# Designing a minibinder for a rice-tribe LRR protein

A tryptophan, the bulkiest of side chains, sits in a strand near the N terminus of our target, a disease resistance R13L4/SHOC-2-like LRR domain-containing protein from Oryzeae. We approach it with a 92-residue minibinder. Every structure and outcome here is computed, and none is measured.

Target: MEVLGKLPHLASLRLWKDSFQGEEIIFHFQQGLFPSLVMLELSDQDGLKSFTFMNGALPRLQSLYVENCIHVDNNGFSGMSFLTSLKEVMLKGDYNNKFMDNLRTQLTQNQNQPILKWAST

Starting binder: SPNVDVTVVAEPDPDDPNYVIADITITVDGEDILVPYWKKIKFSDPVTGGEARVSEIIRDGNISTVFILITVILADGKEKEKEQVLEIELLN

Co-folded model of the target and the binder:
């Protein structure tokens, strides 16, 4: 929509804090979701196991920030190649090597060649 | 300035009685922005009831902080409450 593009409803979405015990969280981003979202932050989602981006979801997302979501499955991110505007991914926390390797592999398949930044605690 | 609203529904998982599924819908100026947020919470007893509501929205300029309260009723009659916080920032 050209009107939305000219009136930037640039949105930052931050999901933070919940105390979960025994909970498993799956995010699934369907086609057409968040058409104006530029930045997504996930913080302290202790129960988060995976999140998936379908083709056409988050078409303007440039920055993904993930802090202390260290229980994500080793292949918990999927569909990163569909984030056609993605420029950077910033991770903060102590993520294991298999997760990091899988994430790096997905980012190399992304045509925008996003930069991965990582800061351990 | 754009308005952020949130609608939430939580109910027992019909396929697994020990779980609750929560659906969250975010709207900006009346346009739906669906966050397919599946929150599955396993309990030691079957879930007999569940509800969710927005308990508070704090609006400060282009930032809206939304507090969601999820209440679960177990078969043993106990209630459990969970809080989820969303912070939504609209940028120009």
């Amino acid at each position: 929509m050209e009107v939305l593009g000219k009136l930037p409803h640039l949105a930052s979405l931050r999901l933070w804090k919940d105390s979960f015990q025994g909970e498993e969280i799956i995010f699934h981003f369907q086609q057409g979701l968040f058409p104006s979202l530029v930045m997504l932050e996930l913080s302290d989602q202790d129960g988060l196991k995976s999140f998936t981006f379908m083709n056409g979801a988050l078409p303007r997302l440039q920055s993904l920030y993930v802090e202390n979501c260290i229980h994500v499955d080793n292949n918990g991110f999927s569909g990163m190649s569909f984030l056609t505007s993605l420029k950077e991914v910033m991770l903060k926390g102590d993520y294991n090597n298999k997760f990091m390797d899988n994430l790096r592999t997905q980012l190399t398949q992304n045509q925008n060649q996003p930069i991965l930044k990582w800061a351990s605690t | 300035s754009p308005n952020v609203d949130v609608t939430v529904v939580a109910e027992p998982d019909p396929d697994d009685p020990n779980y609750v599924i929560a659906d969250i819908t975010i709207t900006v100026d009346g346009e739906d922005i669906l966050v397919p947020y599946w929150k599955k919470i396993k309990f030691s007893d079957p879930v007999t009831g569940g509800e969710a509501r927005v308990s508070e929205i704090i609006r400060d300029g282009n930032i809206s902080t939304v507090f969601i309260l999820i209440t679960v009723i177990l078969a043993d009659g106990k209630e459990k409450e969970k809080e989820q916080v969303l912070e939504i920032e609209l940028l120009n």

Each mutant is made from the best design so far and compared with it. All mutations are in the binder.

## The binder's loops and strands

The starting design has no reliable pose, so we cannot say what its loop residues E31 and N92 touch. Would E31V/N92R make predicted binding worse or better? Neither. The placement remains uncertain, and we keep the original.

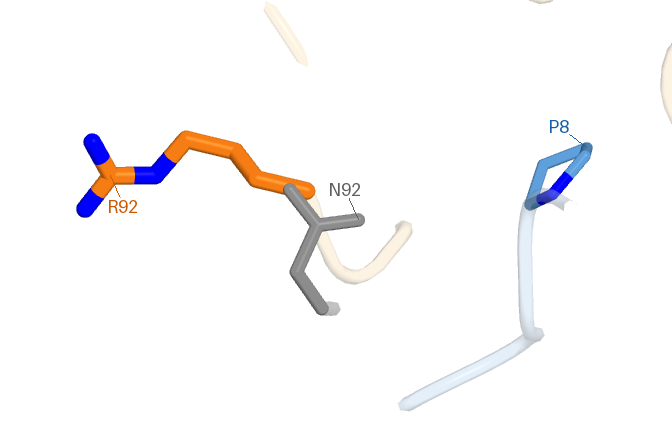
N92R is shown near target P8, with the old side chain gray, the new one orange and target residues blue. Only one of the repeated predictions is pictured each time, with dashes for its possible hydrogen bonds; only those that persist from model to model count as bonds in the text.

L86 and L91, in the binder's sixth strand, likewise have no known partners. Is L86V/L91K expected to increase affinity? No change is expected. With still no dependable pose to interpret, we stay with the start.

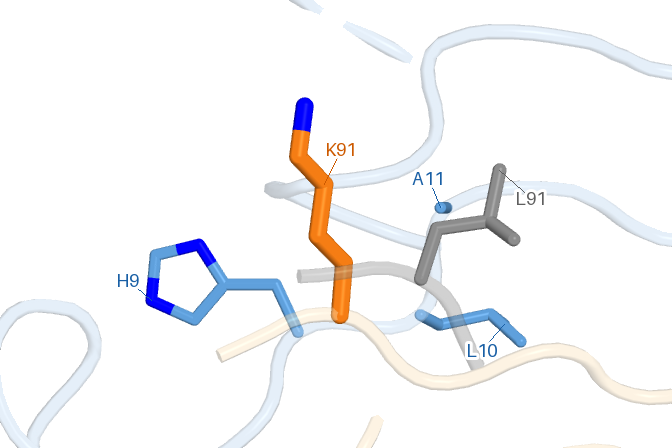
L91K is shown with target H9, L10 and A11.

Y37 lies in the third strand, its contacts also unknown. What would you expect Y37F/L91D to do to binding? The prediction is that it strengthens it, and we carry both mutations forward. F37 nestles among target L15, F27, F29, L33 and F34, while D91 hydrogen-bonds to target H9 and pairs with its backbone. That oily patch plausibly prefers a ring without a hydroxyl, though either mutation could be responsible.

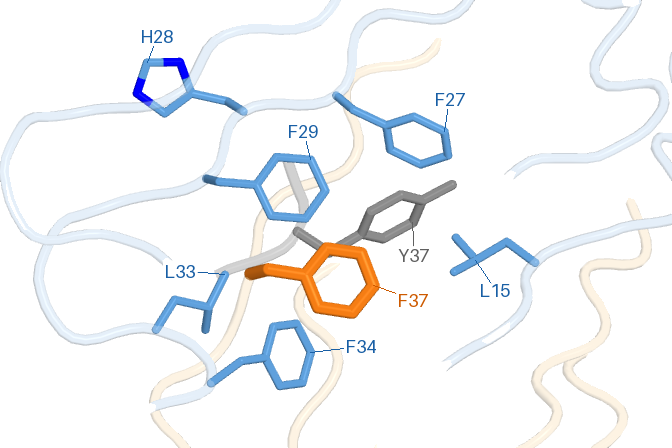
Y37F is shown among target L15, F27, F29, L33 and F34, with the old binder overlaid on the new pose.

## Along the target's strands

Binder V85 rests on the tryptophan, target W16, and pairs with its backbone, while L86 touches target L15. Which way does predicted affinity move with V85K/L86Q? Downward, so we discard it. The pose becomes unreliable, perhaps because polar side chains now face nonpolar partners.

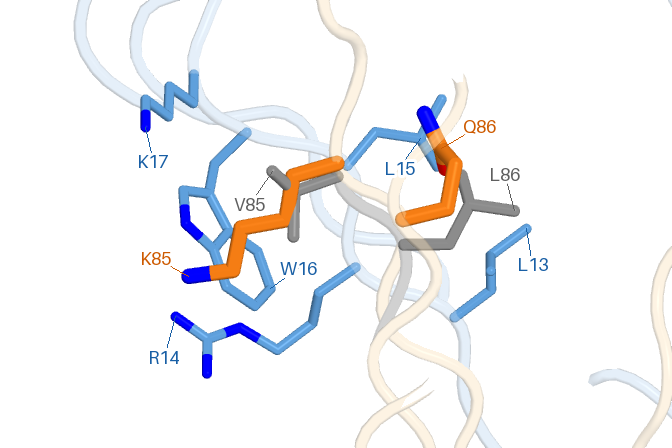
V85K/L86Q is overlaid on the earlier pose beside target L13 to K17.

Take the same pair, along with K39, which lies against target I25 and F27, and K82, against target F20. How does K39I/K82E/V85I/L86M bind by comparison? Far more tightly, the prediction says, and it becomes the best design so far.

I39 keeps target F27, E82 keeps target F20, I85 stays on target W16, and M86 reaches target L13 as well as L15. Binder P36 and K42 gain backbone hydrogen bonds, although F37 loses some packing. A better nonpolar fit may be seating the strands, but no single mutation can claim the credit.

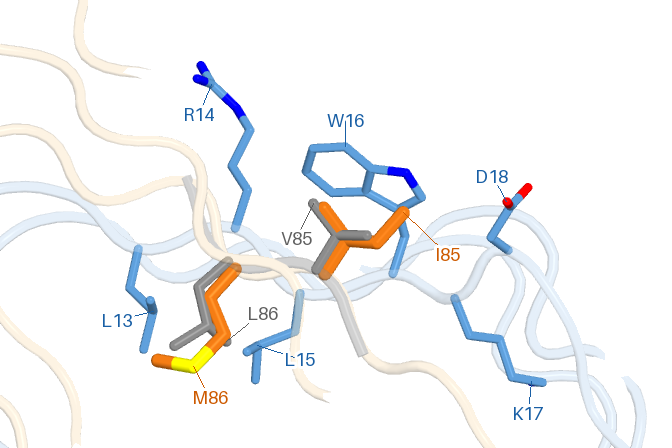
V85I and L86M are shown with target L13 to D18.

Binder V28 touches target P8. E87 pairs with the backbone of target R14, forms a salt bridge to its side chain, and lies against both it and W16. Would V28A/E87Q help or harm modelled binding? It harms it, and we drop it. A28 still meets target P8, but neutral Q87 keeps only the backbone pairing and the tryptophan contact. Losing the hold on the arginine may contribute, as may shrinking the valine.

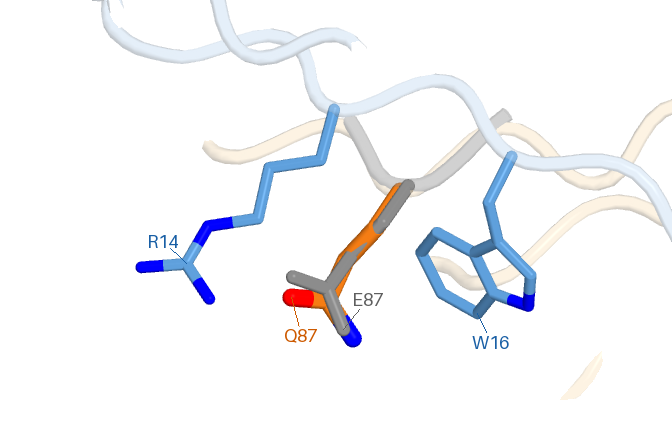
E87Q is shown with target R14 and W16.

Consider E87 again, with Q84, which hydrogen-bonds to target Q45. Is Q84R/E87D expected to raise affinity? No, a large decrease is expected, and we reject it. Yet D87 preserves the salt bridge, and R84 keeps its hydrogen bond while reaching target I25. The shorter acid no longer packs against target R14, and binder F37, K40 and E81 lose contacts, so the fit may have shifted. A salt bridge alone evidently guarantees little.

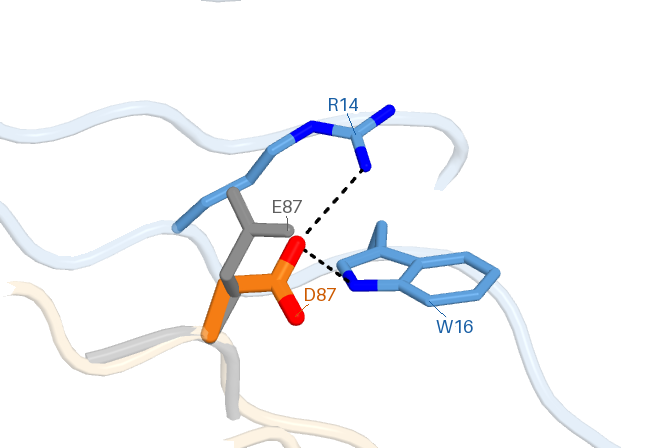
E87D is shown with target R14 and W16.

## The binder's third strand and its partners

Binder D29, in a loop, grazes target P8, and I41 leans on target I25. What might D29L/I41K do to binding? It is predicted to weaken it greatly, so we pass. No reliable pose survives. A charge in the isoleucine's nonpolar spot is one possible cause, and an exposed leucine in the loop is another.

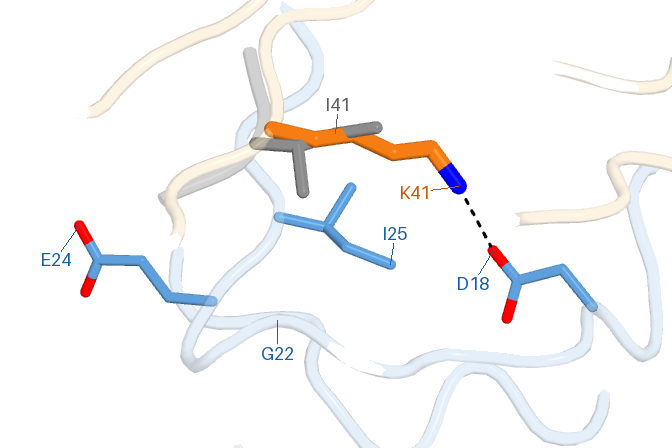
I41K is shown with target D18, G22, E24 and I25.

Binder W38 pairs with the backbone of target H28 and lies against that residue, while F43 sits on target G22. Where does computed affinity go with W38G/F43Y? Sharply upward, and we keep both. G38 retains the backbone pairing and Y43 the glycine contact. Nearby, V35 gains target G32 and L33, and F37 regains target L15. Removing the big ring may let this stretch settle closer, though the tyrosine could also matter.

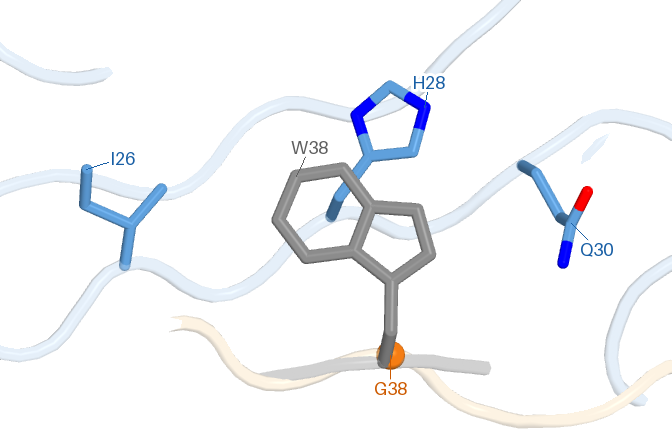
W38G is shown with target I26, H28 and Q30.

G38 now offers target H28 only backbone. E82 lies against target F20 and Q21 and hydrogen-bonds to the backbone of Q21 and G22. How does G38Y/E82K compare? It is modelled to bind far more weakly, and we set it aside. Y38 adds packing on target H28 and Q30, and K82 forms a salt bridge with target D18, but the glutamate's bonds to the loop vanish. Those bonds may be worth more, or a ring at 38 may crowd the fit.

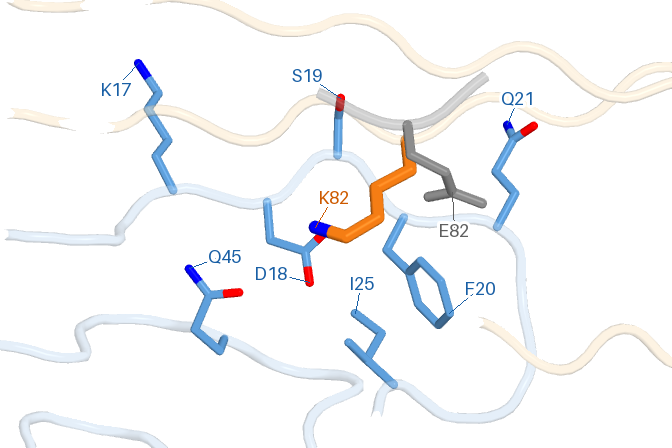
E82K is shown with target K17 to Q21, I25 and Q45.

Binder F37 fills its oily patch, and E89 pairs with the backbone of target A11 and S12. Would F37S/E89Q make predicted binding better or worse? Much worse, so both are dropped. Q89 keeps the glutamate's contacts, whereas S37 merely brushes target H28, F29 and L33, and neighbouring V35 and P36 lose contacts. The emptied hydrophobic patch is the likelier cause.

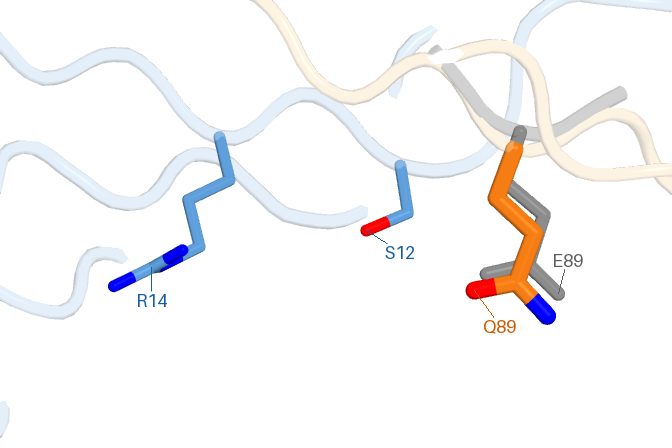
E89Q is shown with target S12 and R14.

## Around the edges of the site

Binder E81 makes a backbone hydrogen bond to target Q21, and L90 touches target P8. Should we expect E81D/L90I to increase affinity? No real change is expected, and we keep what we have. D81 makes the same bond, and I90 extends to target H9 and L10. These conservative swaps seem to preserve what matters.

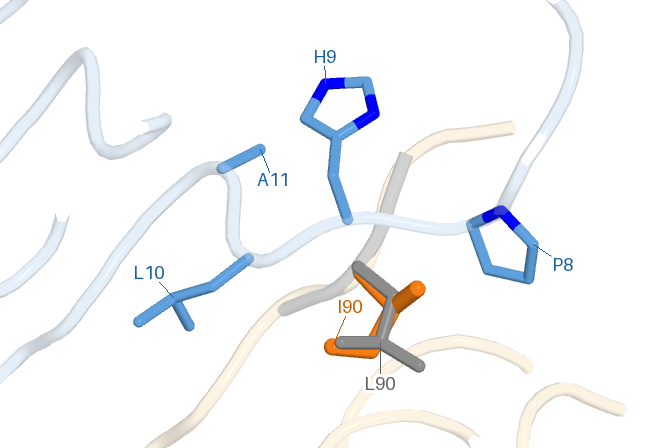
L90I is shown with target P8 to A11.

Binder V28, S44 and T65 only skim target P8, E23 and W16, respectively, and G38 pairs with target H28. What would V28I/G38Q/S44W/T65L do to predicted binding? Essentially nothing, so it is not adopted. I28 meets target L10, W44 meets target G22 and E23, and L65 meets target W16, all without apparent reward. Q38 keeps the backbone pairing, suggesting that glycine is not essential there.

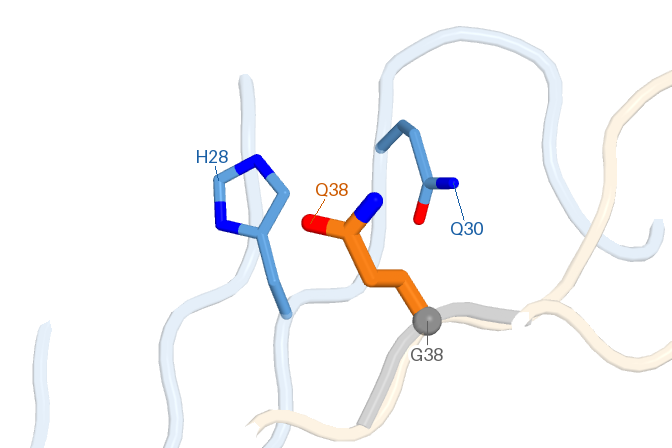
G38Q is shown with target H28 and Q30.

Binder I41 now touches target F20. E83 makes a backbone hydrogen bond to target K17 and sits near the like charge of target D18. Which direction does modelled affinity take with I41L/E83Y? It stays about level, and our design stands. L41 keeps the packing, and Y83 keeps the bond without the repulsion. Elsewhere, E82 gains a salt bridge to target K17 while E87 loses its own to target R14. Gains and losses may cancel, or these charges may count for little.

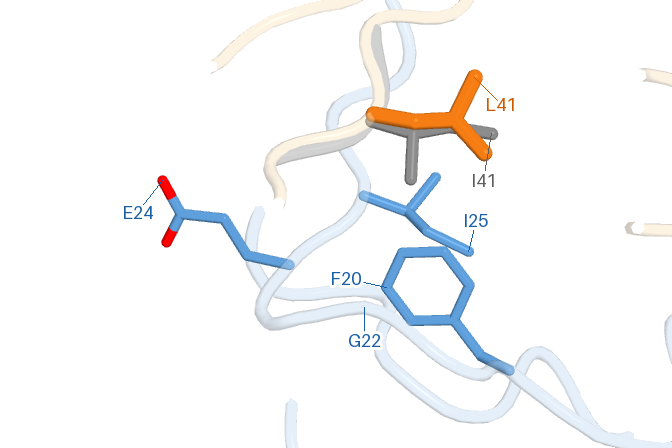
I41L is shown with target F20, G22, E24 and I25.

Return to E81, bonded to target Q21, and I85, which rests on target W16 and pairs with its backbone. How does E81R/I85D bind by comparison? About equally, by prediction, so we leave it. R81 keeps the backbone bond. D85 keeps the pairing and packing and adds a hydrogen bond to the tryptophan, perhaps offsetting its closeness to acidic target D18. Position 85 apparently need not be hydrophobic.

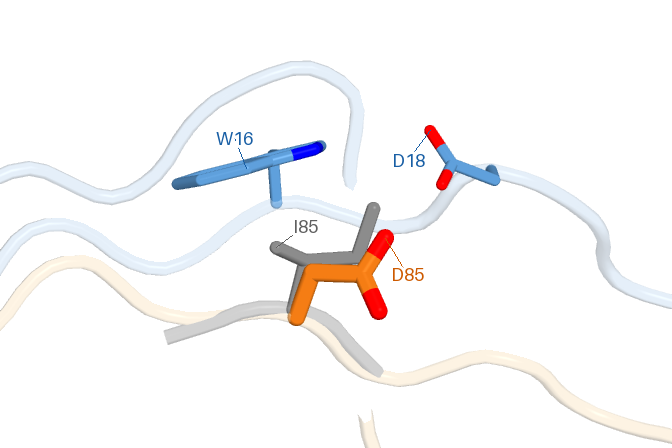
I85D is shown with target W16 and D18.

Binder I41 touches target F20, I85 and E87 pair with target W16 and R14, and I88 lies against target L10. Would I41L/I85L/E87P/I88K improve or worsen predicted binding? It worsens it greatly, and we discard it. The pose is no longer trustworthy. Proline lacks the amide hydrogen needed for strand pairing, and lysine brings charge to a nonpolar contact, so either could be at fault. I41L was tolerated earlier, making it a weaker suspect.

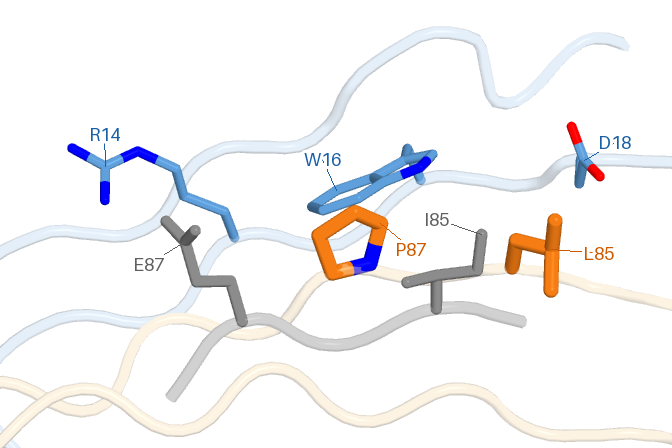
E87P and I85L are overlaid on the earlier pose with target R14, W16 and D18.

## The whole interface

The best design overall carries Y37F/W38G/K39I/F43Y/K82E/V85I/L86M/L91D. It has a confident modelled interface and is predicted to bind far better than the start.

Final binder: SPNVDVTVVAEPDPDDPNYVIADITITVDGEDILVPFGIKIKYSDPVTGGEARVSEIIRDGNISTVFILITVILADGKEKEEEQIMEIELDN

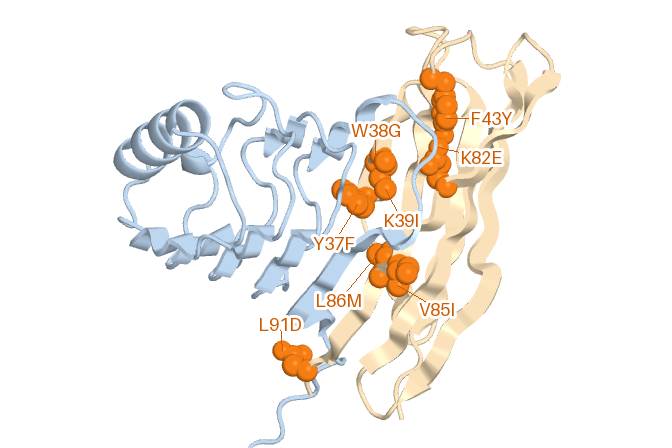
The final complex is shown with the target pale blue, the binder pale orange and the side chains that differ from the start as orange spheres.

What does this target want? The predictions favor two binder strands joined to it through backbone hydrogen bonds. Binder positions 38, 40 and 42 pair along target H28 to E23, while 85, 87, 89 and 91 pair along target W16 to H9.

They also favor nonpolar side chains between those strands: F37 in the patch around target F27, F29, L33 and F34, I39 on target F27, isoleucine or leucine at 41 on target F20, M86 on target L13 and L15, and I88 on target L10. The preferred polar contacts come from acids, with E82 at the target's Q21 loop, E87 at target R14 and D91 at target H9. Position 38 accommodates glycine or glutamine, and 81 and 85 tolerate quite different side chains.

Since mutations always came in groups, the warnings are inferences. The predictions argue against a small polar residue at 37, a large ring at 38, lysine at 41, 82 or 88, glutamine at 86, and replacing the glutamate at 87, especially with proline.